# A minibinder against the G domain of Era

The starting design was a 63-residue minibinder with three helices, and the model could not place it on its target with any certainty. That target was the Era-type G domain of the GTPase Era from Buchnera aphidicola subsp. Schizaphis graminum. Every structure and every effect on binding described here was computed, not measured.

Target sequence: YCGYIAIVGKPNVGKSTLINEIIENEISITSKKKNTTQKNILGIKTKQLHQFIYVDTPGIYLNNEKDDSFKIIKSSILILFIVDRTVWKTDDEIVLNKIKKNKIPIICVINKIDKILDKSIILPHINFLLKKINPIEIIPISAKKRENIVLLENLIYPYLPN

Starting binder sequence: MSLFERFLDEWFTVLKQYFDKYGKGEDTSEEIKKLKEILEKYKKNGAKPINSFRAVFNWLIKD

Predicted starting complex, target first:
């Protein structure tokens, strides 16, 4: 069975690093080889009888409503909203406002936690993100150091169609 | 006030105490115990999203 998982977030939040860590040990029929002009697909992970198509949505950030990103989001079963540590800027607000209308479940992923020296600063930020995004889950990760990647996958798995 | 909002209020209250003591080099054993108790109390009562908060808690108290 196949389902789209949309990966959203402003540039440089670590979308590609996260996808590489998710799919690194899974066999994929569709290689994420370079010479494709369809850049929305970040990777495909096959687990048992399920395929999870992870797609990038650059049109959301660039405010290009004619881009295929909006169609992909509408077809998605789940959205991974990636944010950078304790940073929330106008670009994050723009992305949120565009995905919020679709009523698709959102997992808020706080990436790059390996770079947070004073962990107490994340507590007010988590509360802010919960109220701002209203996600079904919120999880701190480090894609670079593979911290909480398995837990993230376990949070995603129950939302996959049977 | 929803069940999840009560969880957040209790949890953040104790967490602020934890980090205040931690920054002063004081013993935080009671705050850690209270945080664990709050997580289990609200999970038992069905508050969501509690599942990811265990990961948050474990990450926060790591050295």

Each candidate was made from, and compared with, the best design so far, called the parent.

## The binder's first and third helices

F12Y+A55F ranked just as poorly as the start and was set aside. It added a hydroxyl in helix 1 and an aromatic ring in helix 3, but neither design had a reliable placement, so there were no contacts to compare.

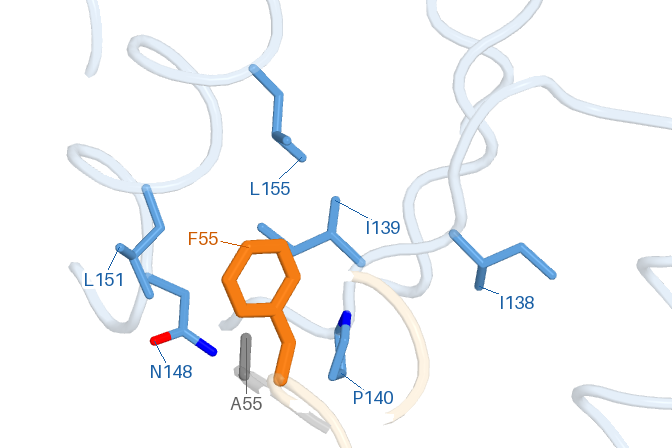
A55F near target I138, I139, P140, L151 and L155, with the old side chain in gray, the new one in orange and target residues in blue. Each close-up shows one of several predicted models, with close polar atoms joined by dashes; the description keeps to bonds found in a majority of the models.

L15M, in helix 1, made the design more likely to bind, by the model. The binder now took up a defined position, with M15 against L123 on a target helix. Methionine is longer and more flexible than leucine, which may have helped it fit this nonpolar surface. The candidate became the parent.

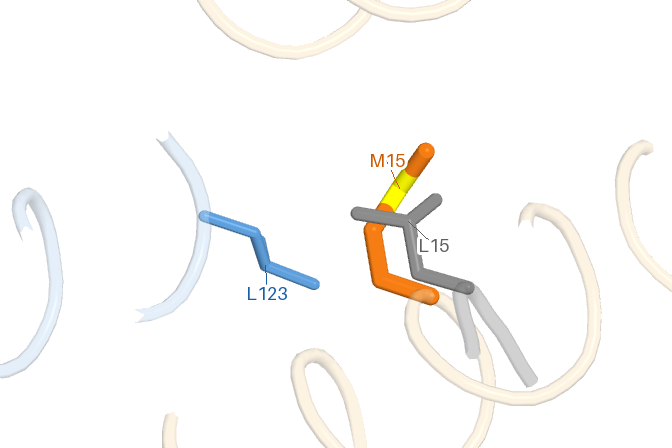
L15M beside target L123.

## Helix 3 and the target's strand

N51R was predicted to be neutral. Early in helix 3, the asparagine had hydrogen-bonded to E137 on a target strand. Arginine instead reached target N154 and L155, bonding to the backbone of N154, while binder S52 and A55 gained packing against the strand. One polar contact seemed to have been traded for another, and the parent stayed.

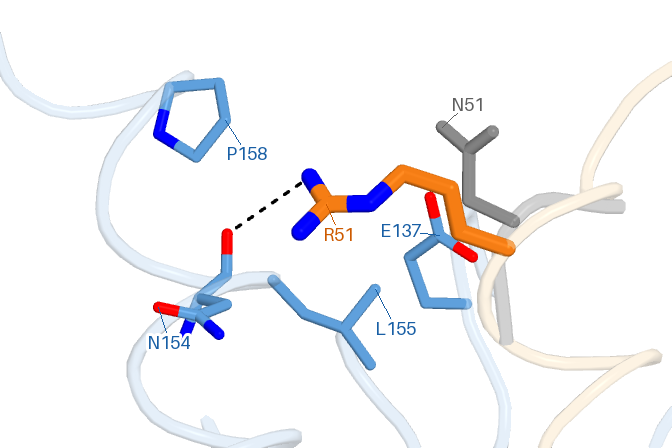
N51R with target E137, N154, L155 and P158.

N51R+S52R left the ranking about where it was. Binder S52 had hydrogen-bonded to target E137 and the backbone of I138. R52 bonded instead to target N134 and the backbone of P135 and lay against I136, while R51 only grazed the surface. Binder D9 also gained a salt bridge to target K131. The new contacts apparently only made up for the lost ones, and neither replacement was kept.

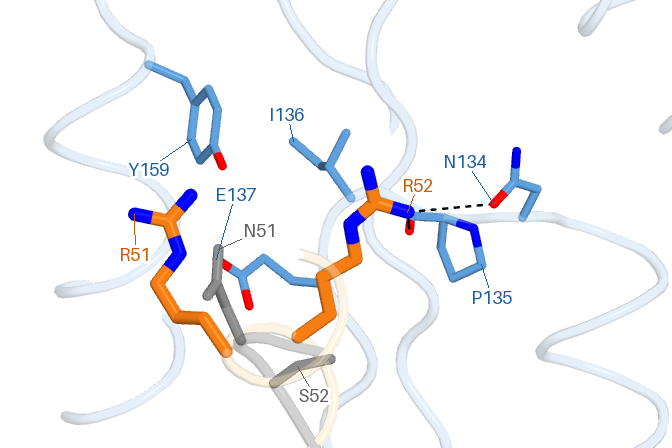
N51R+S52R near target N134, P135, I136, E137 and Y159, with the old binder laid onto the new pose.

With V56I, the modelled interaction hardly changed in strength. The larger side chain, midway along helix 3, still touched target P140 but exchanged I138 for I126. Elsewhere, gains by binder F4 and K48 came with losses by F12 and S52. The parent was retained.

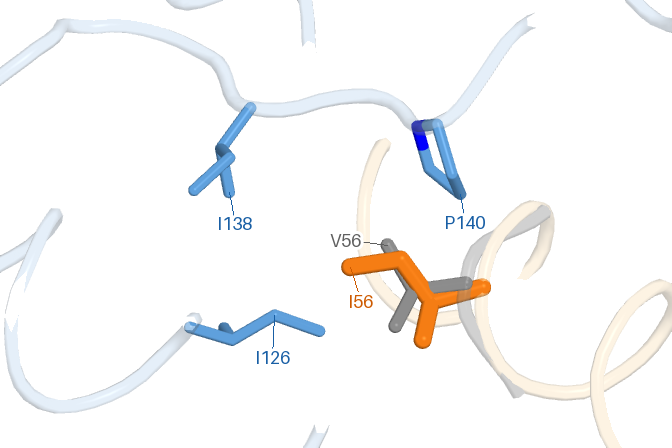
V56I among target I126, I138 and P140.

## The aromatic side chains

F19Y+S52Y ranked lower and was dropped. In helix 1, Y19 kept the phenylalanine's contacts with target K119, S120 and L123. Y52 still lay against target E137 and L155 but made none of the serine's hydrogen bonds, and unlike arginine it formed no others. That made S52Y the likelier cause, although it was not tested alone.

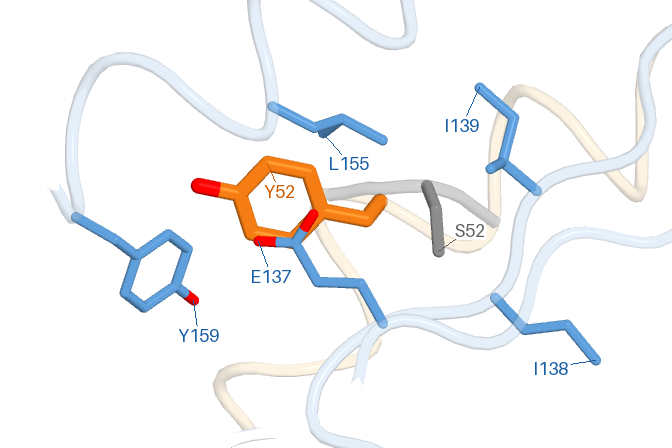
S52Y with target E137, I138, I139, L155 and Y159.

F19K+N51K+W59Y was predicted to be deleterious, and the model could no longer place the binder reliably. In the parent, W59 of helix 3 had sat among target I113, I116, K119, I122 and P140. Shrinking that ring while replacing F19 with a charged side chain may have removed too much nonpolar surface, but the three effects could not be separated. None was carried forward.

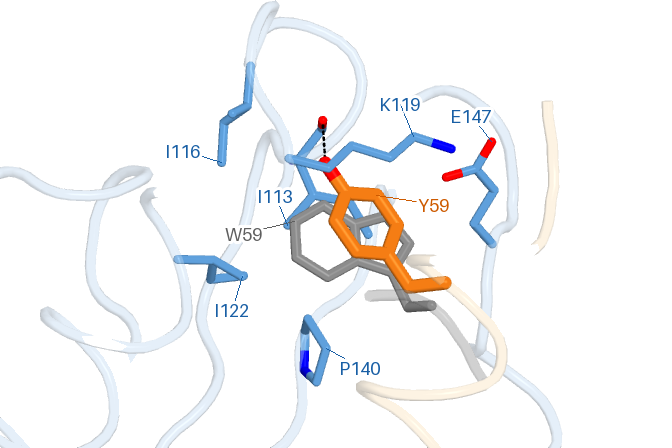
W59Y among target I113, I116, K119, I122, P140 and E147.

W59T ranked about level with the parent. Threonine kept target I113 and P140, gave up I116, K119 and I122, and added a hydrogen bond to N148. That bond and small shifts elsewhere may have offset the missing ring, so a broad set of contacts did not make tryptophan indispensable. With no gain, W59 stayed.

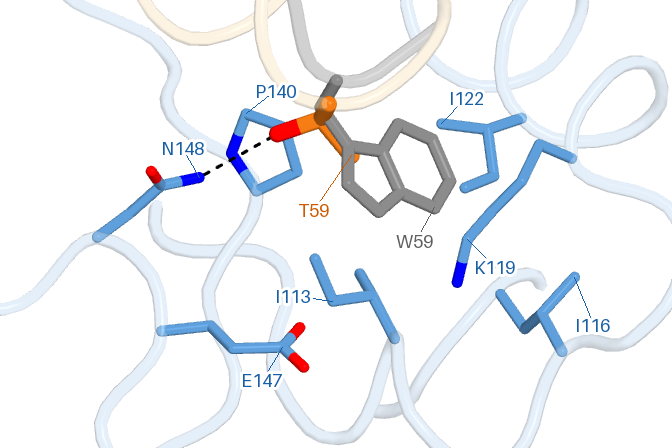
W59T with target I113, I116, K119, I122, P140 and N148.

F12H made the design far less likely to bind, by the model, and was discarded. From helix 1, F12 had rested against target L123, I126, N127 and L130, a mostly nonpolar helical face. With histidine the binder had no dependable placement, which suggested that a smaller, more polar ring suited this face badly.

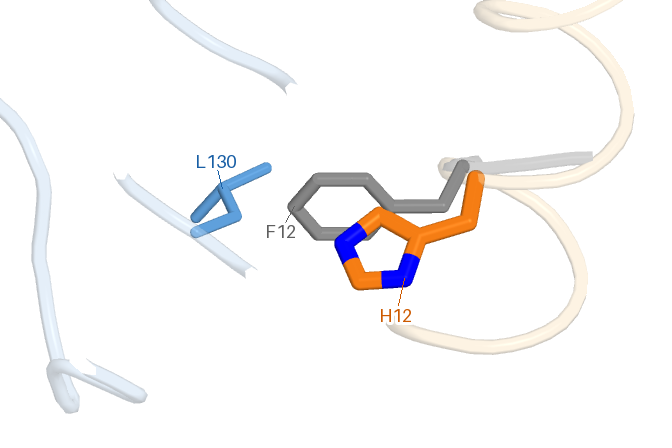
F12H near target L130, with the old binder laid onto the new pose.

## The loop before helix 3 and the central contacts

With P49M+V56I, the modelled interaction got much stronger. The loop proline had only brushed target I136 and E137, whereas methionine lay across L130, P135, I136 and E137. Binder I56 again touched target I126 and P140, and binder W11, S52 and F53 gained packing against L123, I138 and I126, respectively. Because V56I alone had been neutral in the same parent, the gain probably came from methionine's nonpolar reach, by itself or together with I56. Both replacements entered the new parent.

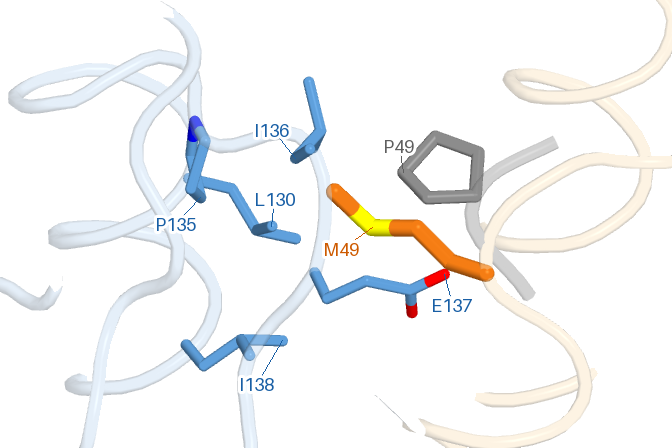
P49M with target L130, P135, I136, E137 and I138.

W11M+I56L weakened the modelled interaction. In helix 1, W11 had touched target L123, but methionine found no lasting partner. L56 added target I122 to I126 and P140, yet its neighbors S52, F53 and W59 each lost packing. Either the missing ring or leucine's different branching could have been responsible, and the parent stood.

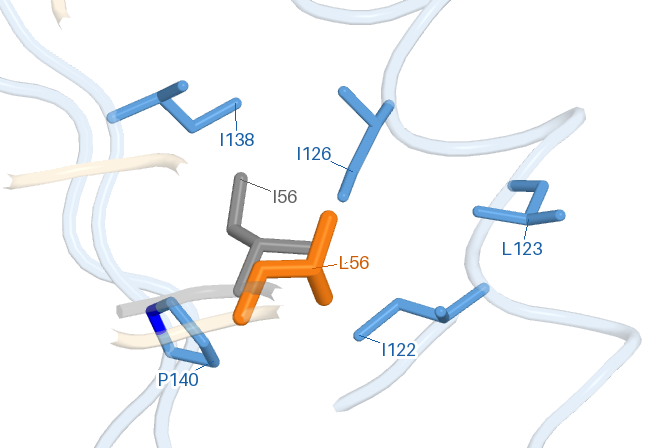
I56L among target I122, L123, I126, I138 and P140.

## Positions across the three helices

For N45K, the prediction was neutral. Neither side chain at this helix 2 position made a persistent contact with the target, which probably explained why the added charge mattered little. Binder F19 lost touch with target L123 at no evident cost. The candidate was not adopted.

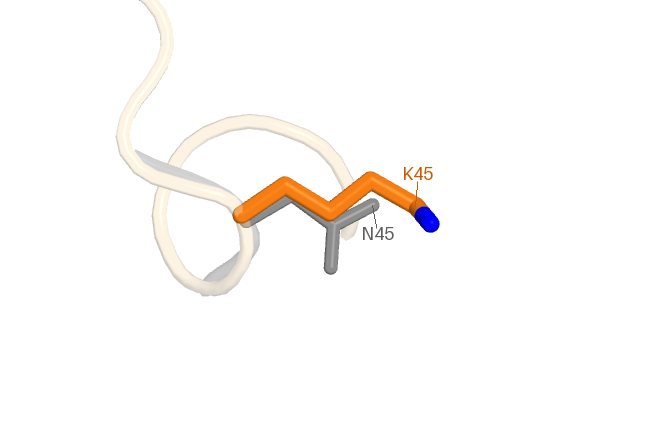
N45K, with no target residue close enough to be drawn.

F12Y+F19H ranked below the parent and was not kept. Y12 hydrogen-bonded to target N127 and the backbone of L123 but lost I126. H19 retained only target S120, losing K119 and L123. The new polar bonds apparently did not repay the lost packing along helix 1, though the cost could not be assigned to either replacement alone.

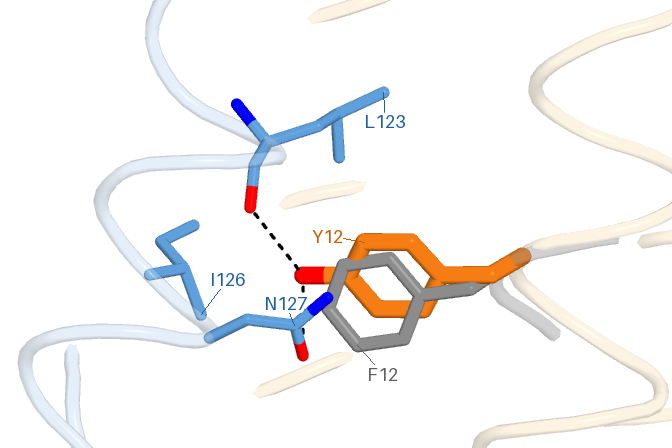
F12Y beside target L123, I126 and N127.

G23H+N45K+A55I was predicted to be beneficial. In helix 1, H23 hydrogen-bonded to D118 in a target loop, where glycine had made no lasting contact. In helix 3, alanine had reached only target I139, while isoleucine also covered L151 and L155. K45 still had no partner and had been neutral alone, so the new bond, the wider nonpolar contact or both probably supplied the gain. All three were kept.

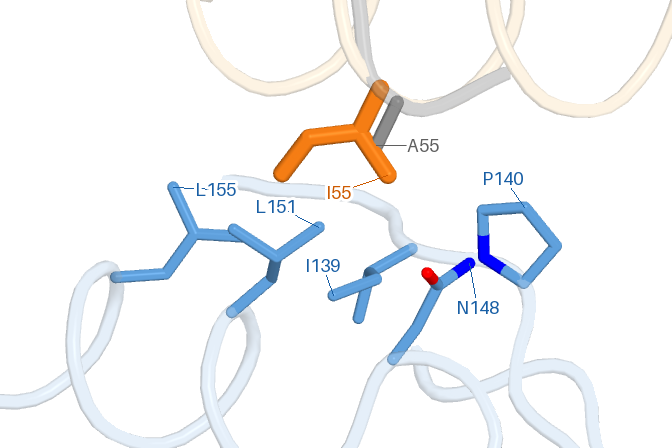
A55I with target I139, P140, N148, L151 and L155.

## The interface as a whole

The highest-ranked design carried L15M+G23H+N45K+P49M+A55I+V56I. It ranked far higher than the start, and its interface was predicted with confidence.

Final binder sequence: MSLFERFLDEWFTVMKQYFDKYHKGEDTSEEIKKLKEILEKYKKKGAKMINSFRIIFNWLIKD

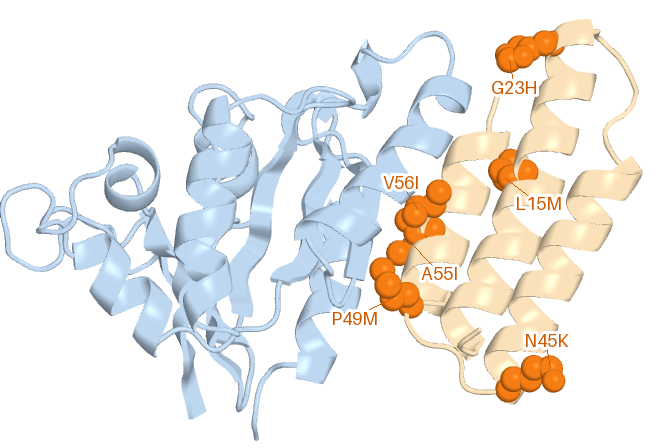
The whole final complex, with the target in pale blue, the binder in pale orange and side chains that differ from the start as orange spheres.

The predictions favored a binder that covered two neighboring, largely nonpolar surfaces of the target: the helix from K119 to L130 and the strand from E137 to P140. Against that helix, they favored aromatic rings at binder positions 11, 12 and 19 and methionine at 15. Along the strand and its flanks, they favored methionine at 49 and isoleucines at 55 and 56, each of which entered as part of a combination. Binder W59 covered the patch around target I113, although threonine was tolerated in an earlier parent. Polar contacts completed the interface, with binder S52 bonding to the strand, H23 to target D118, and K62 forming a salt bridge with target E147.

The clearest thing to avoid, by the model, was histidine at binder position 12. Combinations that made F19 more polar, put tyrosine at 52, or paired the loss of W11 with leucine at 56 also ranked lower. Overall, the predictions favored extending nonpolar coverage while preserving the hydrogen bonds to the strand, and gave no reward for merely swapping one polar partner for another.